# Substitutions in a minibinder against a Pseudomonas serine protease

The target is a serine protease from Pseudomonas.

Target sequence: MKSLTAGLALCALLTGCNGIPTPFVNDPVYSQFFTVNSGPPLPLLFQGSAIQWNEDYAVTAKHIPFLWRVAHKGRGDVAFFKHKSKTVPQWRSHVAGEMLTAAGLSPFFVSVKGTGKALAARAELVDLNDKVSYGFSNAPIVKGMSGGPVFGEDAKVVGITVGFLAERFYTKAANPEIAGSERFTIFMPYDEILREWNTYARESLDGSQVIPDPSTQAPN

Starting binder sequence: MIPLRIVIDNDPDDDGDYKILIFNDETDKLLARLTKYKDGSYEVKVYDKDYDVEIDPDKELKLKYV

Predicted structure:
Amino acid sequence: MKSLTAGLALCALLTGCNGIPTPFVNDPVYSQFFTVNSGPPLPLLFQGSAIQWNEDYAVTAKHIPFLWRVAHKGRGDVAFFKHKSKTVPQWRSHVAGEMLTAAGLSPFFVSVKGTGKALAARAELVDLNDKVSYGFSNAPIVKGMSGGPVFGEDAKVVGITVGFLAERFYTKAANPEIAGSERFTIFMPYDEILREWNTYARESLDGSQVIPDPSTQAPN
Amino acid sequence: MIPLRIVIDNDPDDDGDYKILIFNDETDKLLARLTKYKDGSYEVKVYDKDYDVEIDPDKELKLKYV
């Protein structure tokens, strides 16, 4: 136990170059995620993370193979499944430049988190063919974290983790944030998750659980 | 700062491994395209003469779902 803890601490120090997320234990904000098991009786093969959406549903990443008990697969990389809980995080839209923390499960079955900035650039994922404008950050993530929450500094959830670009590219024009980042994390942003939830609620739940959009332009 | 829209095609075609398209999100103008082929070769095409892109040809820039 102590030797394993020391080994993990040393690995965390070596990853202080923003390349790999770090383990943590017993954090009341970042531990709000839970494990999603998928596939036939080998949950070790396909495990991901999930976060509570409302009292009756949680969300995870749609790309996780062999998801079961899914109530709705959204247009983007989001799937809703029934999961009752009275402990529900607050959600909001992200803002470019803010500090974000992605949290979730690692391949070693420990909680991990990665911290970085929300980037101004946006991503589209052709292989999902969904026309979603995904968020970009330079927070480090690893396998197992997909479907897990991306937190703002106010402990509100701004999206769920999708994936990362393994290496960086350079552009001489325009964006020092792109040129200066070692890795890029893609996340499904709250506004897109909300849009997909409201589509499901209107079509399959008689509109009773539609969540009014809190964050767009000021109304009349 | 130019707002970028980065289109990532991680779905392989016959001999492609991945493509990345870089747009100016305000003008919808394509600035550059990167194609990495499965044999390790690559192609970069720049469509805006005032825009420049460098990649390390020995590095893989492929989206990994986690």
């Amino acid at each position: 136990m102590k030797s394993l803890t020391a080994g993990l601490a040393l690995c965390a120090l070596l990853t202080g170059c923003n390349g790999i997320p770090t383990p943590f234990v017993n954090d009341p904000v970042y531990s709000q995620f839970f494990t999603v098991n998928s596939g036939p009786p080998l949950p070790l093969l396909f495990q991901g993370s999930a976060i509570q959406w409302n009292e009756d549903y949680a969300v995870t990443a749609k790309h996780i193979p062999f998801l079961w008990r899914v109530a709705h697969k959204g247009r983007g990389d989001v799937a809703f499944f029934k999961h009752k809980s009275k402990t529900v995080p607050q959600w909001r839209s992200h803002v470019a430049g803010e500090m974000l923390t992605a949290a979730g499960l690692s391949p070693f079955f420990v909680s991990v988190k990665g911290t970085g900035k929300a980037l101004a650039a946006r991503a589209e994922l052709v292989d999902l063919n969904d026309k979603v404008s995904y968020g970009f950050s330079n927070a480090p993530i690893v396998k197992g974290m997909s479907g897990g929450p991306v937190f703002g500094e106010d402990a509100k959830v701004v999206g769920i983790t999708v994936g990362f670009l393994a290496e960086r590219f350079y552009t001489k024009a325009a964006n020092p944030e792109i040129a200066g980042s070692e890795r890029f994390t893609i996340f499904m942003p709250y506004d897109e998750i909300l849009r997909e939830w409201n589509t499901y609620a209107r079509e399959s739940l008689d509109g009773s659980q539609v969540i009014p959009d809190p964050s767009t332009q000021a109304p009349n | 700062m130019i707002p970028l829209r980065i289109v990532i095609d991680n779905d392989p075609d016959d001999d492609g491994d991945y493509k990345i398209l870089i747009f100016n999100d305000e003008t919808d103008k394509l600035l550059a395209r990167l194609t990495k082929y499965k044999d390790g070769s690559y192609e970069v095409k720049v469509y805006d003469k005032d825009y420049d892109v460098e990649i390390d040809p020995d590095k893989e820039l492929k989206l990994k779902y986690v």

All structures and changes in binding described here are computational predictions, not experimental observations.

(1) Judged against the starting design, Met1Val/Ile8Asn confers greatly diminished predicted binding. The mutant cannot be placed reliably on the target. In the starting binder, Met1 only grazes the surface, whereas Ile8, in the first strand, pairs its backbone with target Glu124 and Val126 and rests against Leu125 and Leu165. A polar amide probably suits those leucines poorly, although the two substitutions are not tested apart.

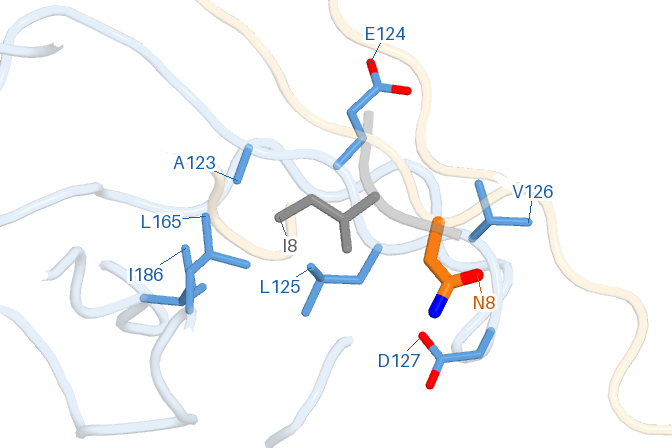
Ile8Asn overlaid on the starting pose near target Leu125 and Leu165, with the old side chain gray, the new one orange and target residues blue. Only one of the repeated predictions is pictured each time, with dashes for its possible hydrogen bonds; the text follows the consensus of the predictions, so the two can differ.

(2) The Ile8Ala/Tyr65Phe change is predicted to hurt binding severely. No dependable complex emerges, so only the old contacts offer clues. Binder Tyr65, in the C-terminal tail, lies among target His63, Leu125, Leu128 and Val162 and hydrogen-bonds to Asp127. Phenylalanine lacks its hydroxyl, and alanine removes most of the hydrophobic bulk at binder position 8. Either loss could matter.

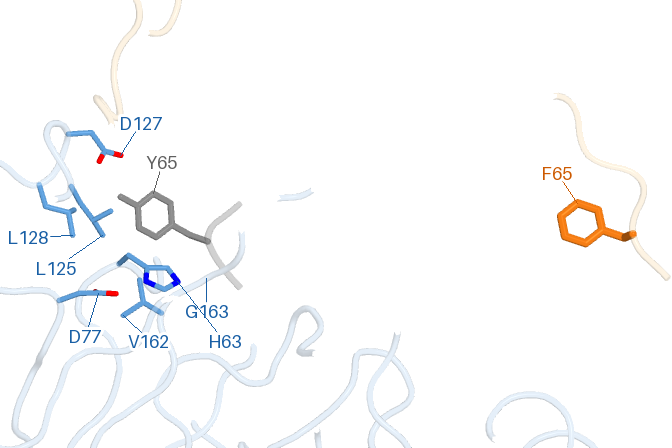
Tyr65Phe overlaid on the starting pose, with target His63, Asp127 and Leu128.

(3) Arg5Lys/Ile6Glu comes out a heavy loser for modelled binding, and its position on the target is uncertain. In the original first strand, Arg5 forms a salt bridge with target Glu124, and Ile6 meets target Phe136. Lysine preserves the positive charge, so a carboxylate facing an aromatic ring is the likelier, though unproven, liability.

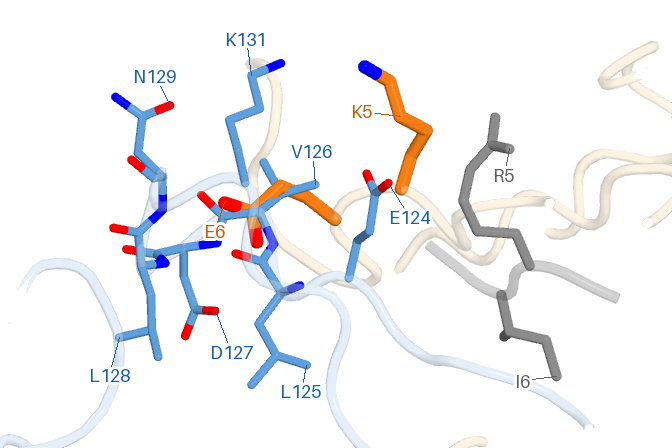
Arg5Lys/Ile6Glu overlaid on the starting pose, with target Glu124, Leu125 and Val126.

(4) With Leu4Tyr/Glu60Ser, the binder is expected to bind far less avidly. Tyr4 keeps the first strand's backbone bond to target Arg122 but trades contact with Asn175 for Ala174, while binder Ile2 loses its hold on both. In the tail, Ser60 still hydrogen-bonds to target Glu167, but binder Leu61 leaves target Phe169. The cost may lie in these disturbed neighbours.

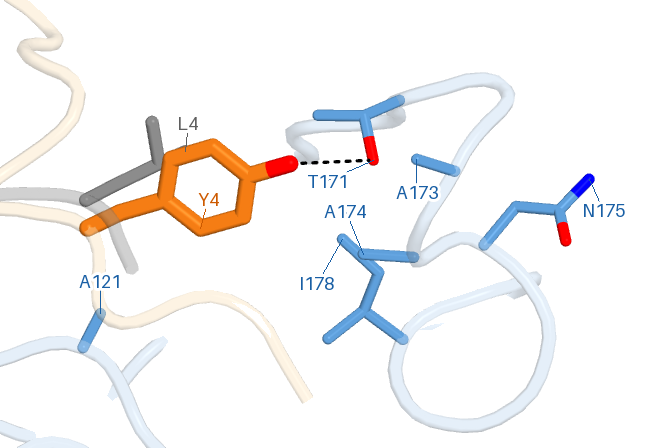
Leu4Tyr beside target Ala121, Ala174 and Asn175.

(5) Relative to the running best, still the starting design, Asp52Tyr/Tyr65Asn confers much weaker computed binding. The model finds no trustworthy arrangement. Tyrosine at binder loop position 52 cannot reproduce the salt bridge to target Lys172, and asparagine is probably too small to fill the space Tyr65 occupies among target His63, Leu128 and Val162.

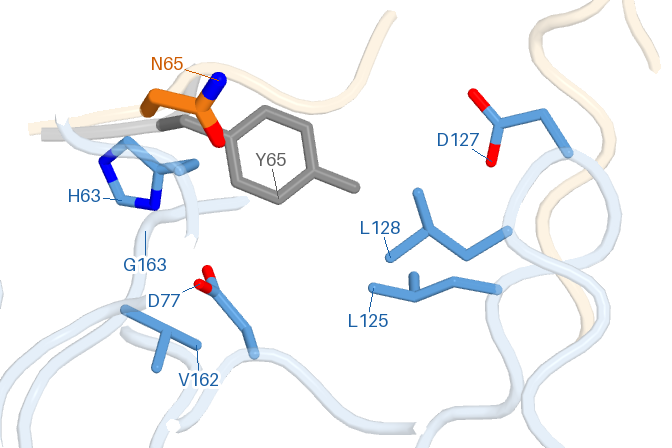
Tyr65Asn with target His63, Asp127, Leu128 and Val162.

(6) The Val53Lys/Leu63Ile change badly hurts predicted binding and leaves the bound geometry unresolved. Binder Val53 is a loop residue at the fringe of target Tyr170 and Thr171, while Leu63 in the tail sits in a hydrophobic pocket formed by target Leu125, Gly163, Phe164, Leu165 and Ile186. Isoleucine branches closer to the backbone and may fit poorly there, but the new charge at position 53 could also be responsible.

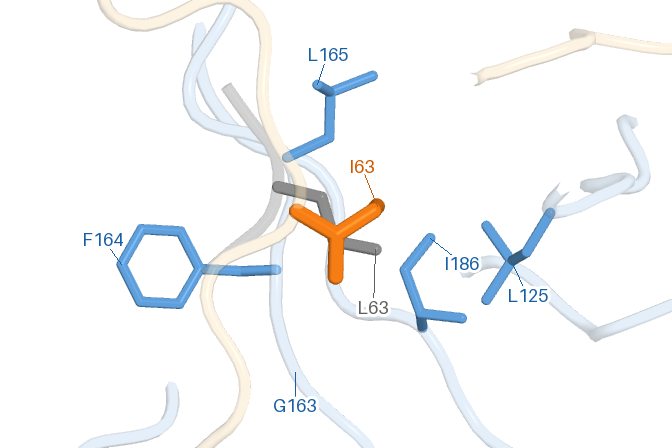
Leu63Ile with target Leu125, Phe164, Leu165 and Ile186.

(7) Ile8Met/Tyr51Thr rates as a loser by a wide margin in predicted binding, with no credible pose to inspect. Methionine keeps binder position 8 nonpolar but gives up the β-branching that favors strands. Threonine removes the ring that binder loop residue Tyr51 lays against target Thr171 and Ala174. Their separate effects are unknown.

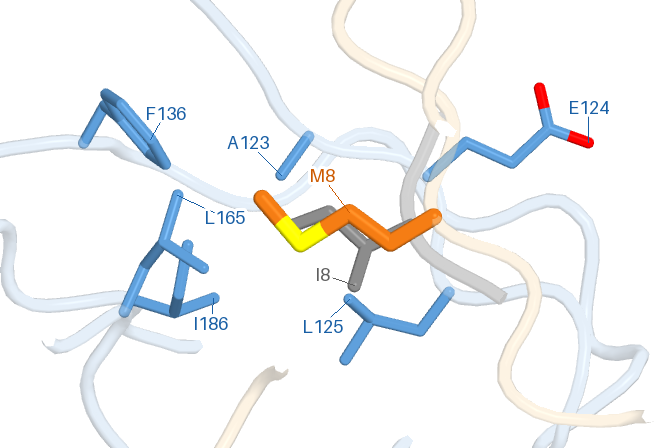
Ile8Met with target Leu125, Phe136 and Leu165.

(8) With Ile8Ala/Tyr65Glu, the binder is predicted to hold the target much less avidly, and its placement is again unreliable. Alanine would scarcely reach the target leucines that binder Ile8 touches. Glutamate would replace the tail's aromatic ring with a negative charge near target Asp127, plausibly turning a hydrogen bond into a repulsion.

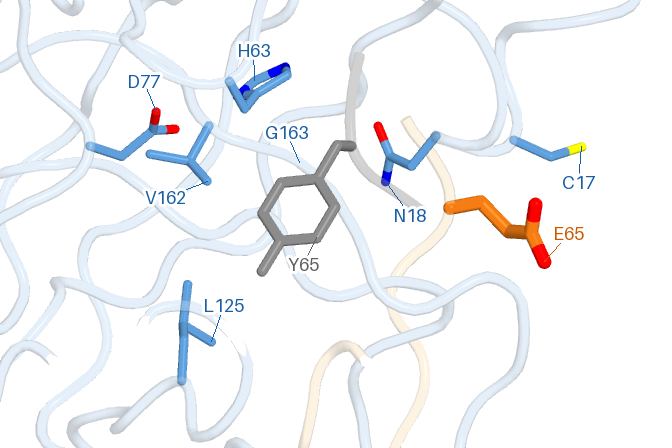
Tyr65Glu overlaid on the starting pose, with target His63, Asp77 and Val162.

(9) Judged against the running best, Leu63Phe/Lys64Glu confers improved predicted binding. Binder Phe63 touches the same pocket residues as leucine and may fill the space more fully. Glu64 retains the backbone pairing and packing with target Phe164, so the contacts show no direct role for the charge reversal. Elsewhere, binder Ile20 reaches target Leu165, Leu34 reaches target Phe169, and Asp56 forms a salt bridge with target Arg168, although Ile2 and Leu4 release target Asn175. Both substitutions are carried forward.

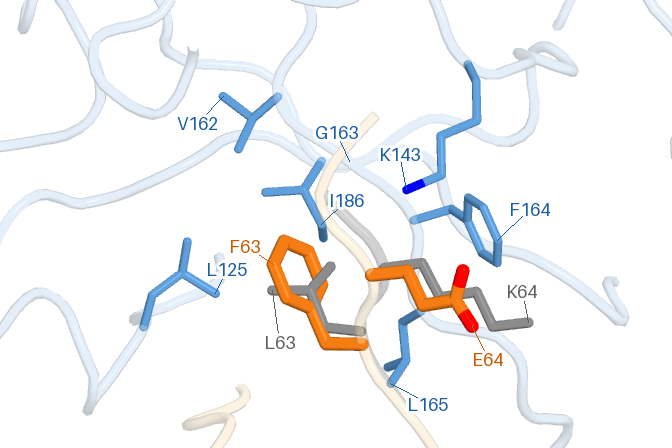
Leu63Phe/Lys64Glu with target Leu125, Lys143, Phe164 and Ile186.

(10) The Ile6Phe/Phe63Met change helps modelled binding. Binder Phe6 preserves the backbone bonds to target Arg122 and Glu124, stays against Phe136 and Phe169, and adds Ala121. An aromatic ring plausibly suits this aromatic patch. Flexible Met63 keeps target Leu125, Gly163 and Ile186 while exchanging Phe164 and Leu165 for Val162. Neither substitution can be credited alone, and both join Glu64 in the running best.

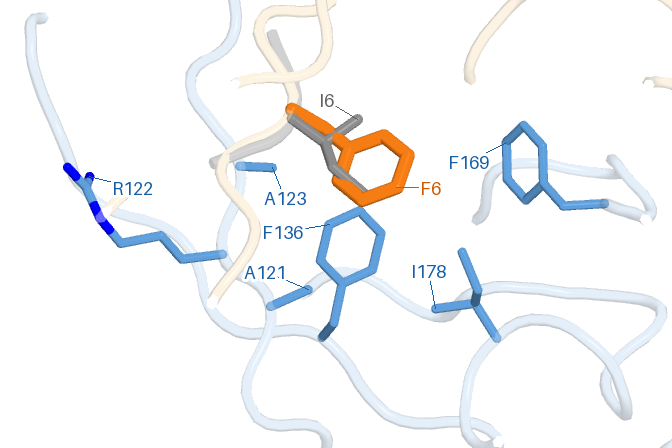
Ile6Phe with target Ala121, Phe136 and Phe169.

(11) Leu4Phe/Asp52Ala is a decided loser, with far weaker predicted binding. Binder Phe4 adds contacts with target Thr171 and Ile178. Ala52, however, loses aspartate's packing against target Thr171 and Lys172, leaving a bond between backbones, and binder Ile55 and Asp56 lose contacts along target Glu167 and Arg168. A loosened loop may outweigh the added packing, or the ring at position 4 may itself fit badly.

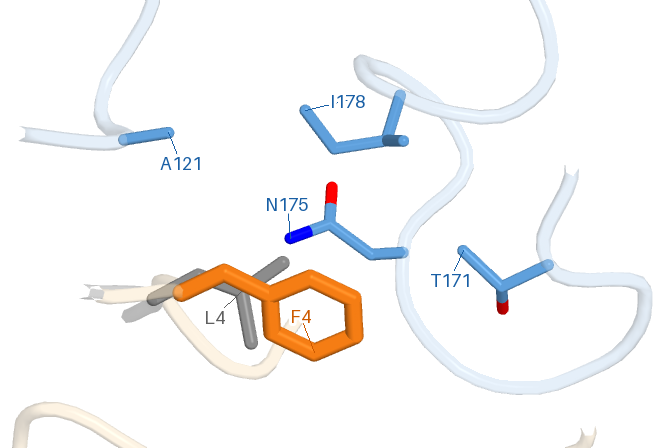
Leu4Phe with target Thr171, Asn175 and Ile178.

(12) With Ile55Val/Tyr65Leu, the binder is expected to bind less avidly. Val55 keeps the loop's contacts with target Glu167 and Phe169. Leu65 retains target His63 and the backbone bond to Lys143, but loses Leu128, Val162 and the hydrogen bond to Asp127, a carboxylate that binder Asp9 now approaches. The missing tyrosine seems the likelier cause.

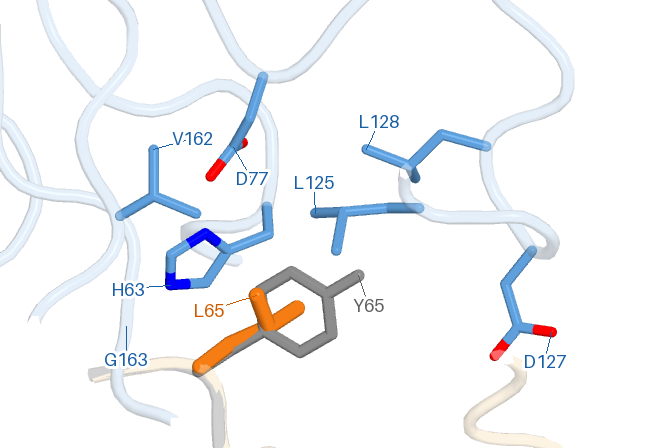
Tyr65Leu with target His63, Asp127, Leu128 and Val162.

(13) Compared with the running best, Asp25Glu/Leu34Phe confers diminished computed binding. Binder loop residue Asp25 forms a salt bridge with target Arg122 that the longer glutamate fails to maintain, suggesting that reach matters as well as charge. In the third strand, Phe34 only brushes target Phe169, where leucine was well seated. New packing by binder Ile8 and Ile22 apparently does not compensate.

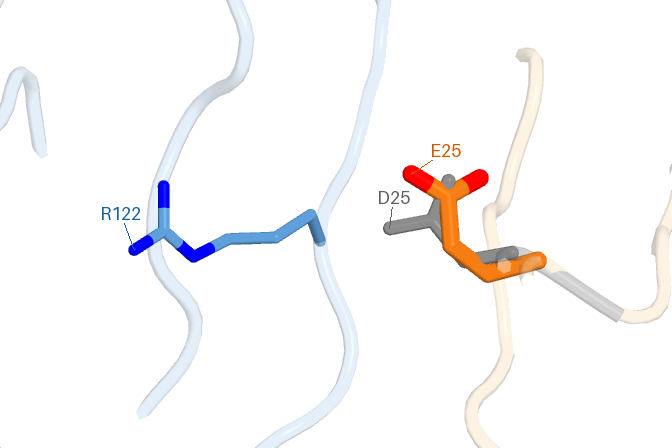
Asp25Glu with target Arg122.

(14) The Met1Gly/Asp9Val change sharply hurts predicted binding. Glycine gives up the N-terminal methionine's contact with target Glu177, while Val9 in the first strand touches target Val126 as aspartate did. Farther away, binder Asp52 loses its hydrogen bond to target Lys172, and Ile55 leaves target Glu167 and Phe169. The local contacts do not readily explain so large a decline.

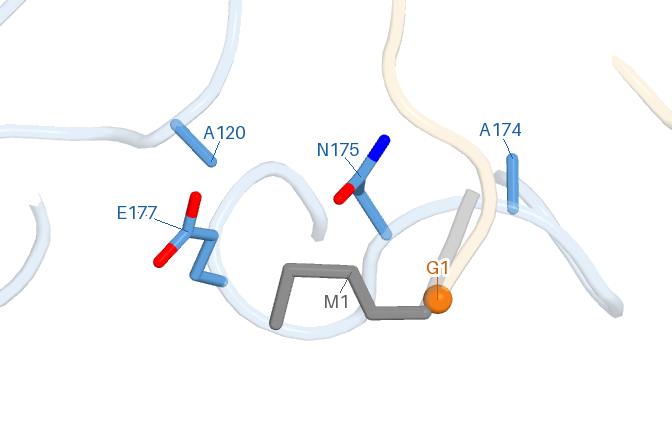
Met1Gly with target Ala174, Asn175 and Glu177.

(15) Glu54Lys/Tyr65Leu counts as a loser for modelled binding. Binder Lys54 preserves the loop's backbone pairing with target Tyr170 but no longer lies against that residue. Leu65 again forfeits target Asp127, Leu128 and Val162. The same losses in two mutants strengthen the case for tyrosine, though neither isolates it.

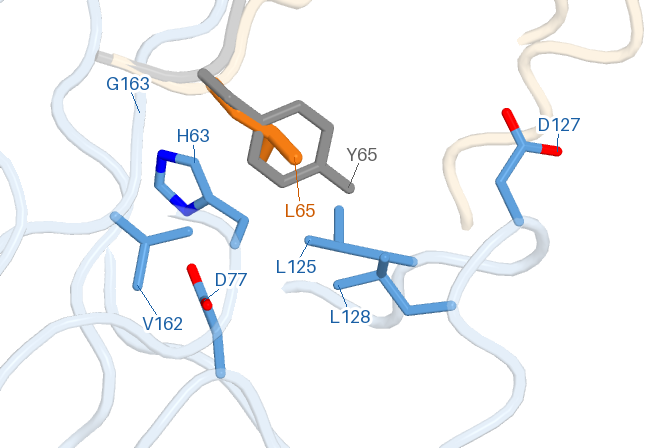
Tyr65Leu among target His63, Asp77, Asp127 and Leu128.

(16) With Ile8Leu/Asp25Val, the binder is predicted to bind far less avidly. Leu8 keeps the strand pairing and the contact with target Leu125. Val25 cannot form a salt bridge with target Arg122, and binder Arg5 also moves away from that arginine. Because Asp25Glu lost the same bridge in a mutant that suffered less, the altered branching at position 8 or the absent charge may add to the cost.

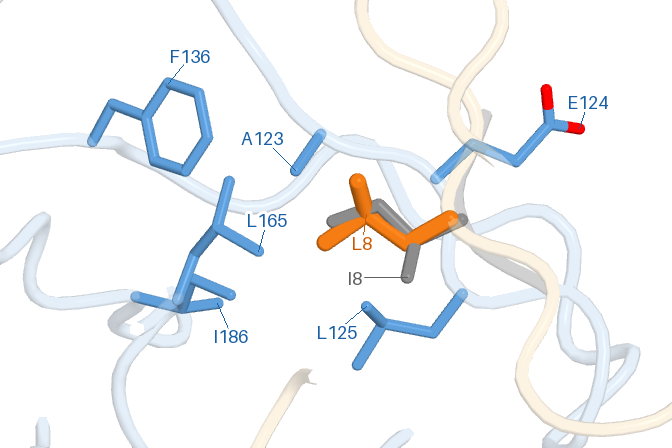
Ile8Leu with target Glu124, Leu125 and Leu165.

The best design overall is mutant 10, which differs from the start by Ile6Phe/Leu63Met/Lys64Glu and has better predicted binding and a confidently modelled interface.

Final binder sequence: MIPLRFVIDNDPDDDGDYKILIFNDETDKLLARLTKYKDGSYEVKVYDKDYDVEIDPDKELKMEYV

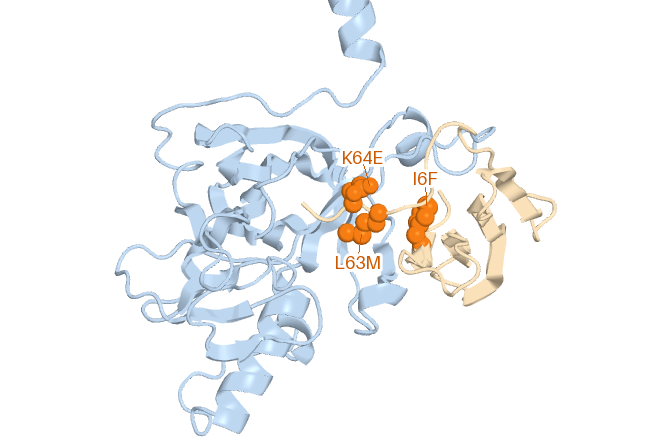
The final complex, with the target pale blue, the binder pale orange and the side chains of Ile6Phe/Leu63Met/Lys64Glu as orange spheres.

The predictions favor a binder whose first strand pairs with target Arg122, Glu124 and Val126, and whose tail bonds through the backbone of residues 64 to 66 to target Phe164, Lys143, Gly144 and Val162. On the strand, they favor phenylalanine at position 6, against target Phe136 and Phe169, and isoleucine at 8, against target Leu125. In the tail, they favor methionine or phenylalanine in the pocket at 63, accompanied by glutamate at 64, and tyrosine at 65 for both its ring and its bond to target Asp127. Aspartates at binder positions 25 and 52 secure target Arg122 and Lys172 at the edges.

The less favored designs carry an aromatic ring at binder position 4, a negative charge at 6, isoleucine at 63, or any tested replacement of Ile8, Asp25, Asp52 or Tyr65, even a conservative one. Since every mutant changes two residues, each of these single-position preferences remains an inference.